Mutating a nanobody against an RNA-binding protein

The target is an RNA-binding protein, or possibly one domain of it: MATLTLPLKSEYFEAIKQGEKREEFRLVTPYWRKRLEGRCYDSIELTCGYPKRDDLSRRLKRPWKGYRITTLTHPHFGDEPVQVYAINVEQ

Its site combines exposed hydrophobic side chains on strands with polar and aromatic ones on a helix and nearby loops.

The binder starts as this nanobody: QVQLQESGGGLVQAGGSLRLSCAGSGRFSDLIAVAWFRQAPGKEREFVSSIIWDTGSTVYRDSVKGRFTIARDNAANAVYLQMNSLKPEDTAVYYCAALELQTLKIYWGQGTQVTVSS

Co-folded model of the target and the binder:
Amino acid sequence: MATLTLPLKSEYFEAIKQGEKREEFRLVTPYWRKRLEGRCYDSIELTCGYPKRDDLSRRLKRPWKGYRITTLTHPHFGDEPVQVYAINVEQ
Amino acid sequence: QVQLQESGGGLVQAGGSLRLSCAGSGRFSDLIAVAWFRQAPGKEREFVSSIIWDTGSTVYRDSVKGRFTIARDNAANAVYLQMNSLKPEDTAVYYCAALELQTLKIYWGQGTQVTVSS
Repeated sequence: MATLTLPLKSEYFEAIKQGEKREEFRLVTPYWRKRLEGRCYDSIELTCGYPKRDDLSRRLKRPWKGYRITTLTHPHFGDEPVQVYAINVEQ
Repeated sequence: QVQLQESGGGLVQAGGSLRLSCAGSGRFSDLIAVAWFRQAPGKEREFVSSIIWDTGSTVYRDSVKGRFTIARDNAANAVYLQMNSLKPEDTAVYYCAALELQTLKIYWGQGTQVTVSS
């Protein structure tokens, strides 16, 4: 019965809505570790910013399909690896 | 979209100092990293320094190590490049760049001119 709510910038919200973006990334931090690791969710709610409760056009509720942890690097930015959660946001 | 604006460039004599600033229209906490690049006339754009936003870890090009310091200011949503002991070979347009977490896209600022005279 638990829902994970993720506020998003409008361009990422829209890309998820259109099926163009399949994963939402968050940096591995103590805050996100506490919210994701060892937690059981039934659904995920994606919001376009922080909409008022009755603004359903800016909300997407989808089944919880988990996450994976991955490492990102960019050779032009000094090669420091960064761990991220890749949260599945597919319908 | 992240929009970036550099400031603080100018003309300075060799041995002098300048502090460049990079301000963003979006929150820098949505980024993996912010970096400074530079491009001298007739040369390719080259990496100068970067900072990983979450950890504060920094990297410097060897030729600026010990002279330049990159720093972040979370409250101001800004990154700075303190440039000390400037040399004529540091003359370039300096660009701020940001690597966005969600897309891995690099956003570039407009650039600020730094000119170091002998």

Every structure and binding outcome here is a computer prediction, not a measurement. Residues are numbered sequentially along each chain, without an antibody scheme. Each round mutates the working design, the best so far, and only improvements are carried forward.

1. Binder Leu99 and Ile106, in CDR3, both rest against target His74 and Phe77. Does the L99I+I106M variant bind more tightly than the starting design? No, just as tightly, by prediction. Both contacts persist at each position and Met106 adds target His76, while binder Leu101 loses target Leu27. These hydrophobic swaps seem an even trade.

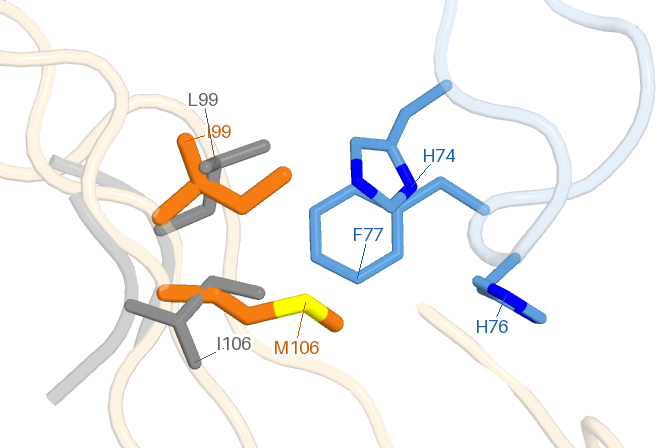
L99I+I106M beside target His74, His76 and Phe77, with old side chains gray, new ones orange and target residues blue. In every panel, a dashed line is a polar contact in that particular model; a bond that most other predictions lack is treated as absent in the text.

2. Binder Ala33, in CDR1, touches target Phe77. What is the predicted effect of A33P on binding? Neutral. Proline keeps that contact, probably because it is compact enough for the same space.

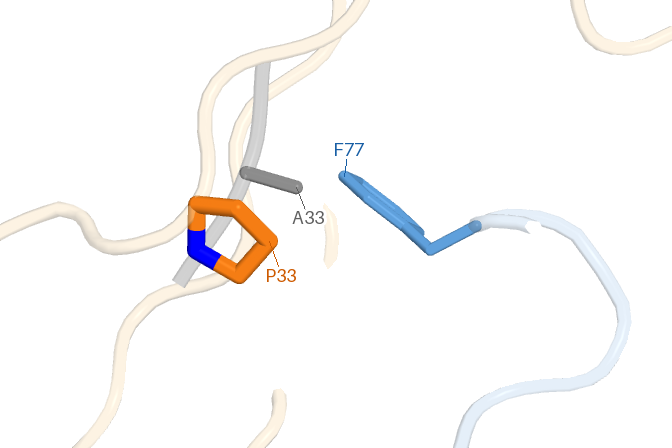
A33P beside target Phe77.

3. Binder Val34 in CDR1 and Ala98 in CDR3 only graze target Phe77. Would V34M+A98M make a stronger or a weaker candidate? Neither; it is modelled as equivalent. The methionines remain marginal to the interface, which may explain why their length buys nothing. Binder Asp30 loses its salt bridge to target Lys9.

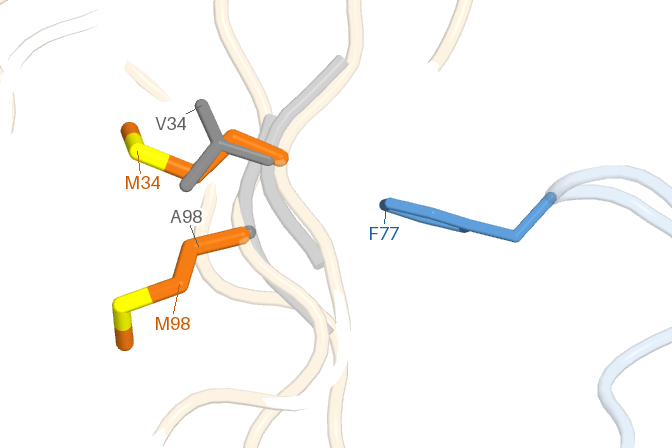
V34M+A98M with target Phe77.

4. Binder Asp30 in CDR1 pairs with target Lys9, and Leu101 in CDR3 lies against target Phe25, Arg26 and Leu27. Is D30E+L101V positive, negative or null for predicted affinity? Null, most likely. Glu30 preserves the salt bridge, while the shorter Val101 retains only Phe25. A new contact between binder Leu104 and target Leu72 may compensate.

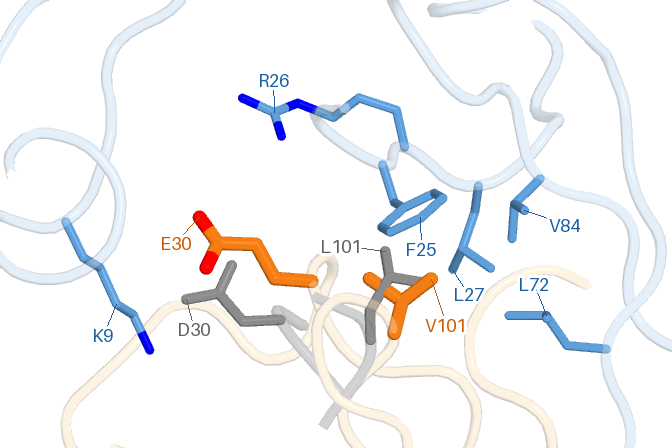
D30E+L101V with target Lys9, Phe25, Arg26 and Leu27.

5. In CDR2, binder Ser50 hardly reaches target Phe77, and Ser57 hydrogen-bonds to target Glu80. Would S50Y+S57K hurt how the binder sticks? No, no real effect is expected. Tyr50 meets Phe77 and hydrogen-bonds to its backbone, and Lys57 forms a salt bridge with Glu80. Binder Phe47 loses Phe77, however, perhaps cancelling the gains.

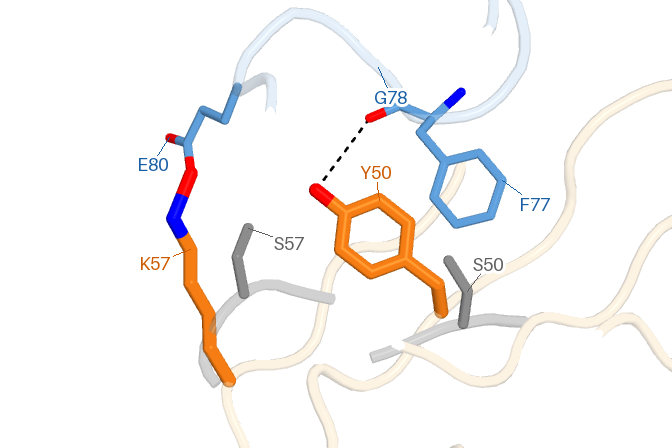
S50Y+S57K beside target Phe77, Gly78 and Glu80.

6. In CDR3, binder Leu101 contacts target Phe25, Arg26 and Leu27, while Leu104 skims target Leu72 and His74. Would L101I+L104E bind less well than the working design? No, about as well, the prediction says. Ile101 adds target Val84 and Glu104 leans on Leu72, so extra contacts alone need not bring an advantage.

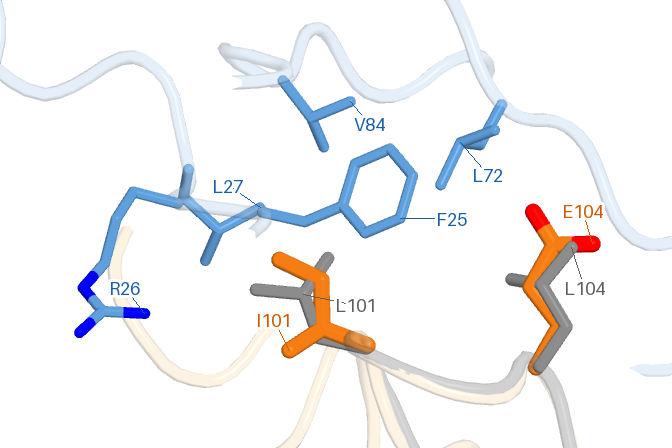
L101I+L104E with target Phe25, Leu27, Leu72 and Val84.

7. Binder Ile52, in CDR2, sits against target Val82. Does the I52W variant bind more tightly than the working design? Yes, it is predicted to, and it becomes the working design. Trp52 keeps Val82 and also reaches target Phe77, while binder Leu104 settles onto target Leu72. The broad indole ring probably bridges hydrophobic residues that isoleucine cannot span.

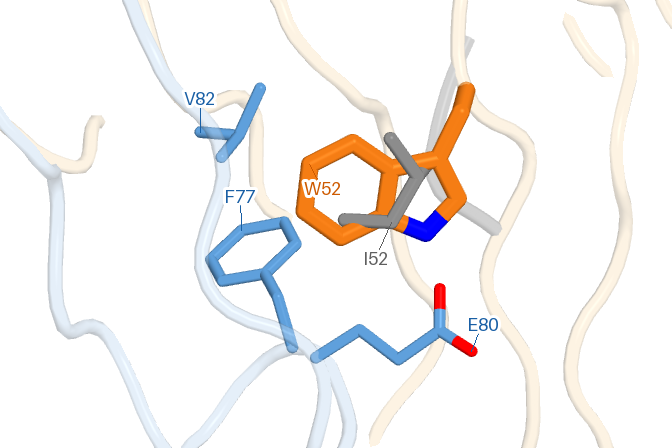
I52W beside target Phe77, Glu80 and Val82.

8. Binder Ile32 in CDR1 now only brushes target Leu27, Leu72 and Val82, and Asp54 in CDR2 rests on Leu27. What does I32L+D54F do to computed binding? Positive, so both mutations are kept. Leu32 nestles against Leu72 and Val82, Phe54 covers Leu27, and binder Trp52 gains a hydrogen bond to the target's Phe77 backbone. A ring plausibly suits Leu27 better than a carboxylate does, but neither mutation can be credited alone.

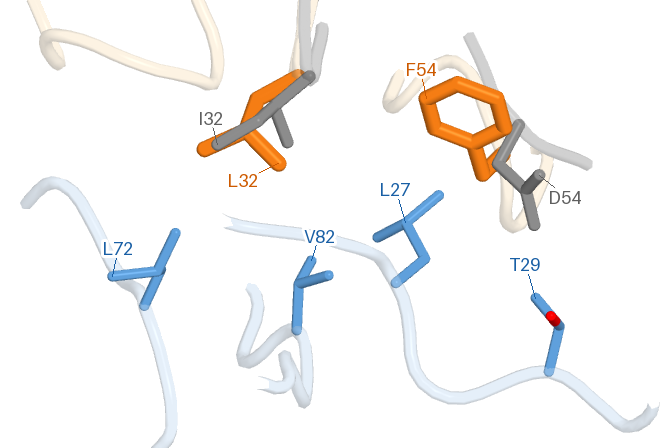
I32L+D54F with target Leu27, Thr29, Leu72 and Val82.

9. Binder Trp52 now touches target Phe77, Glu80 and Val82, besides making that backbone bond. Would the reversal W52I make a stronger or a weaker candidate? Weaker, as modelled, so tryptophan stays. Ile52 retains Glu80 and Val82 but loses both the packing and the hydrogen bond with Phe77, suggesting that these give tryptophan its advantage.

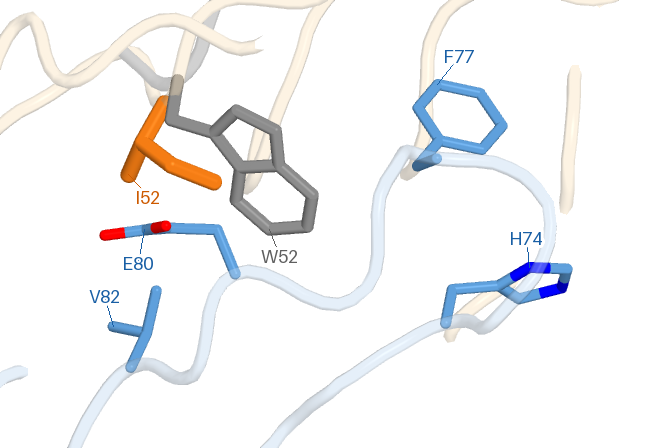
W52I beside target His74, Phe77, Glu80 and Val82.

10. In CDR3, binder Leu104 contacts target Leu72, and Ile106 contacts target Phe77. How does L104Y+I106F rate for predicted affinity: positive, negative or null? Negative, by a wide margin. Yet Tyr104 lies along target Leu72, Thr73 and His74, with hydrogen bonds to the backbone there, and Phe106 reaches target His74, His76 and Phe77. These richer contacts do not explain the drop.

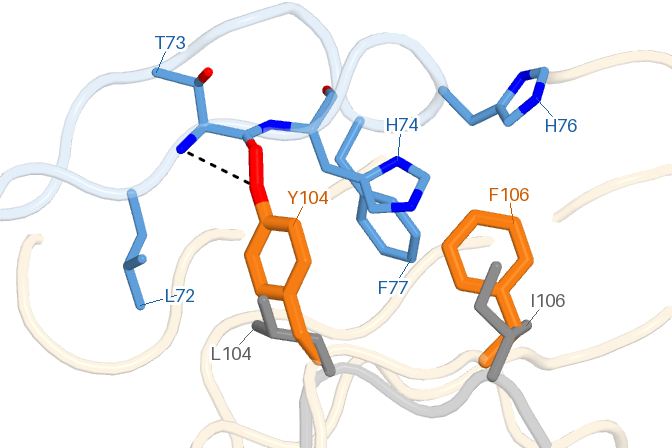
L104Y+I106F with target Leu72, Thr73, His74, His76 and Phe77.

11. Binder Gln102, in CDR3, sits against target Tyr12 and Phe25 and hydrogen-bonds to target Lys21, Glu24 and the Phe25 backbone. Would Q102I hurt how the binder sticks? Yes, it is predicted to hurt badly. The variant cannot be placed reliably on the target. Glutamine's amide both donates and accepts hydrogen bonds, whereas isoleucine's side chain does neither, so an anchor is probably lost.

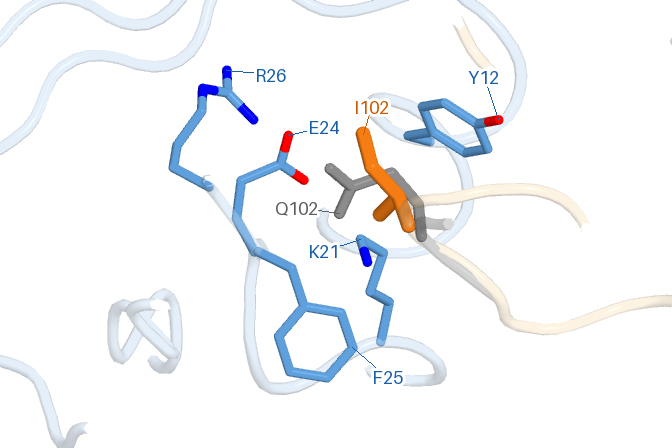
Q102I, laid onto the earlier design's pose, with target Tyr12, Lys21, Glu24 and Phe25.

12. Binder Leu101 now rests on target Phe25 alone. Would L101I bind less well than the working design? Yes, less well, according to the prediction. Ile101 keeps Phe25 and adds target Leu27, so the contacts offer no clear reason. The same mutation was tolerated alongside L104E in round 6, suggesting that its effect depends on the surrounding sequence.

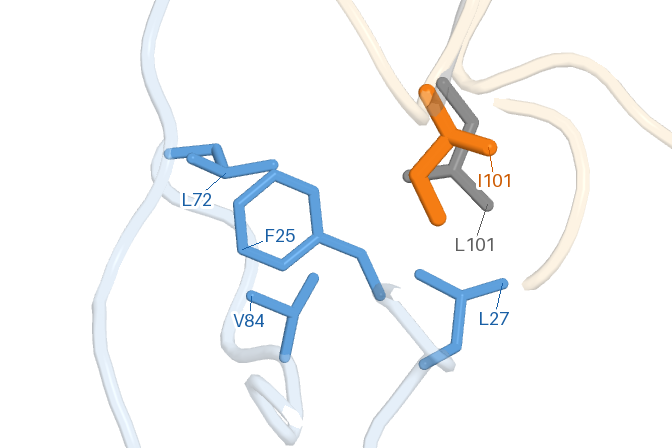
L101I beside target Phe25, Leu27, Leu72 and Val84.

13. Binder Val59 in CDR2 touches target Gly78, and Gln102 holds its hydrogen bonds to target Lys21, Glu24 and Phe25. Does V59Q+Q102E bind more tightly than the working design? No, it is computed to bind far less tightly. No trustworthy binding arrangement emerges. Glutamate lacks the amide's donor group and would bring negative charge near Glu24, a plausible cause given round 11, although V59Q may contribute.

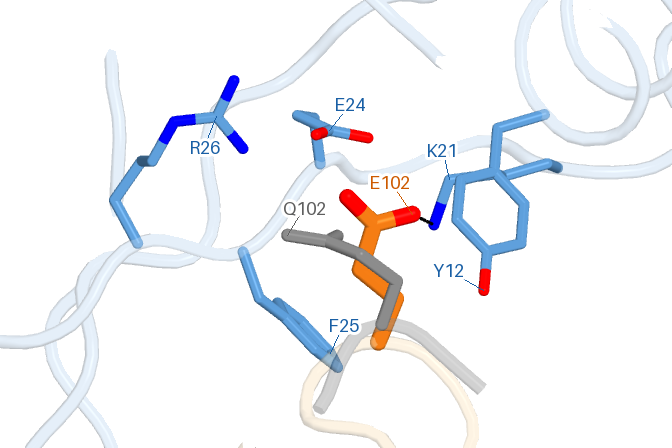
Q102E with target Tyr12, Lys21, Glu24 and Phe25.

14. Binder Ala33 still offers its methyl group to target Phe77. What verdict describes the modelled effect of A33W on binding? Negative. Trp33 touches Phe77 too, but binder Ser50 and Trp52 lose their hydrogen bonds to its backbone, and Trp52 loses target Glu80. Since compact proline was tolerated earlier, bulk here probably disturbs the neighbours.

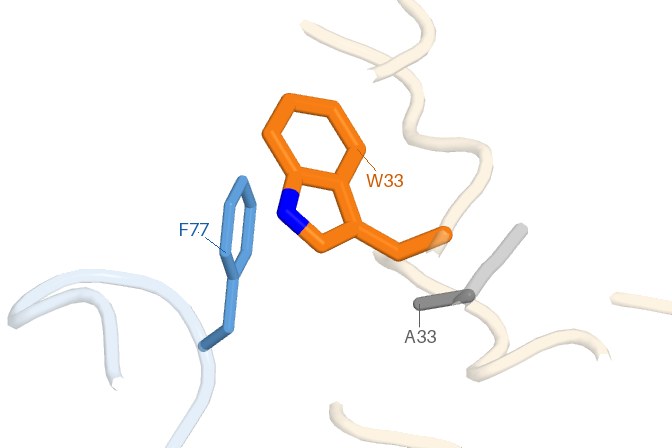
A33W beside target Phe77.

15. Binder Glu100, in CDR3, touches and hydrogen-bonds to target Tyr12 and lies near the similarly charged target Glu11. Would E100D make a stronger or a weaker candidate? Stronger, it seems from the prediction, and the mutation is carried forward. Asp100 keeps both interactions with Tyr12, while its shorter side chain sits clear of Glu11, possibly easing repulsion. Binder Trp52 also gains target Thr73.

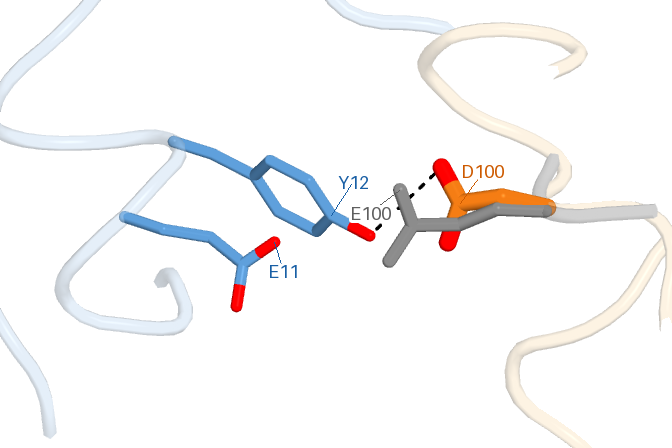
E100D beside target Glu11 and Tyr12.

16. Binder Ser50 and Trp52 both hydrogen-bond to the backbone of target Phe77, and Trp52 spreads over target Thr73, Phe77, Glu80 and Val82. Is S50K+W52F positive, negative or null for expected affinity? Strongly negative, most likely. Lys50 keeps its backbone bond, but Phe52 retains only Val82, and binder Phe47 and Val59 lose target Phe77 and Gly78, respectively. Losing the indole fits round 9 as an explanation, though lysine may share the blame.

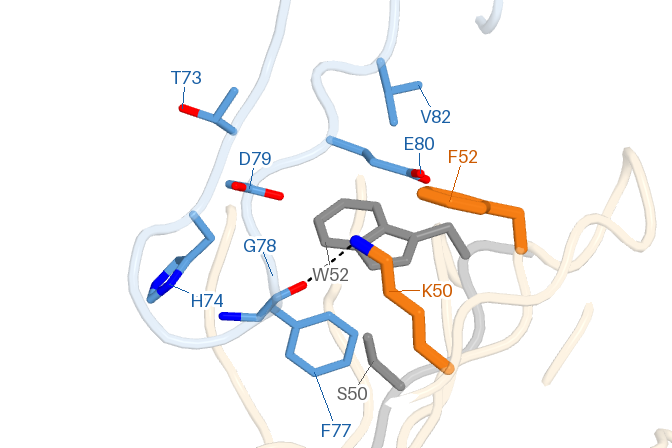
S50K+W52F with target Thr73, Phe77, Gly78, Glu80 and Val82.

17. Binder Leu99 lies against target His74 and Phe77, and Leu101 against target Phe25. Would L99I+L101F hurt how the binder sticks? No, it is actually predicted to help, and both mutations are kept. Ile99 holds the same partners, while Phe101 spans target Phe25, Leu27, Leu72 and Val84. Filling that hydrophobic patch is the likelier source of the gain, though neither mutation is tested alone. Binder Asp100 is now close to target Glu11, so that like-charge pairing appears tolerable.

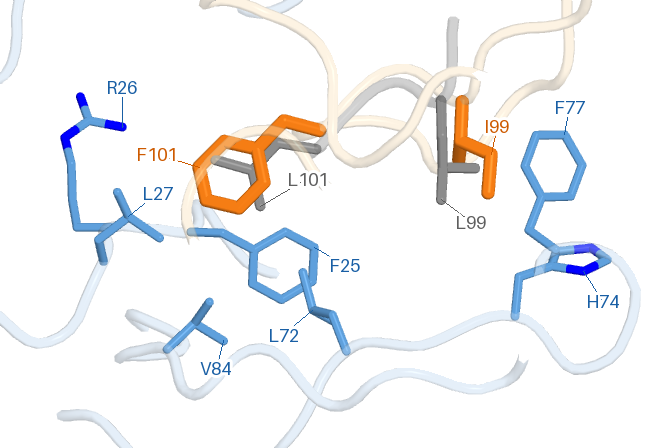
L99I+L101F with target Phe25, Leu27, Leu72, His74, Phe77 and Val84.

The best design overall carries I32L+I52W+D54F+L99I+E100D+L101F and is predicted to bind far better than the start: QVQLQESGGGLVQAGGSLRLSCAGSGRFSDLLAVAWFRQAPGKEREFVSSIWWFTGSTVYRDSVKGRFTIARDNAANAVYLQMNSLKPEDTAVYYCAAIDFQTLKIYWGQGTQVTVSS

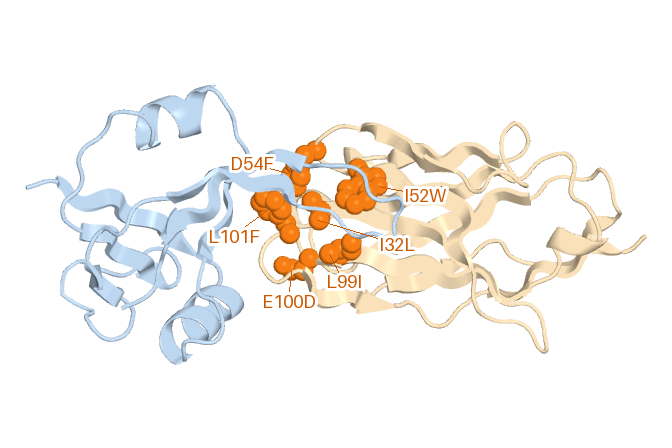
The whole final complex, with the target pale blue, the binder pale orange and side chains that differ from the start as orange spheres.

The predictions favor a binder that surrounds target Phe77 and covers the neighbouring hydrophobic strands while keeping a polar anchor. The clearest preferences are tryptophan at binder position 52, bridging target Phe77 and Val82 and bonding to the Phe77 backbone, and glutamine at 102, whose neutral amide serves target Lys21, Glu24 and Phe25. Around Phe77, the favored binder keeps compact residues at 33 and 50 and aliphatic ones at 99 and 106. Aspartate is preferred to glutamate at binder position 100, beside target Tyr12 and Glu11. Binder Leu32, Phe54 and Phe101 supply the nonpolar cover for the strands, although each is supported only as part of a pair.

The predictions disfavor replacing binder Trp52 or Gln102, putting tryptophan at 33, placing aromatic rings at 104 and 106 together and, in the improved background, using isoleucine at 101. Added contacts alone are a poor guide on this target, since several variants gain them with no predicted benefit.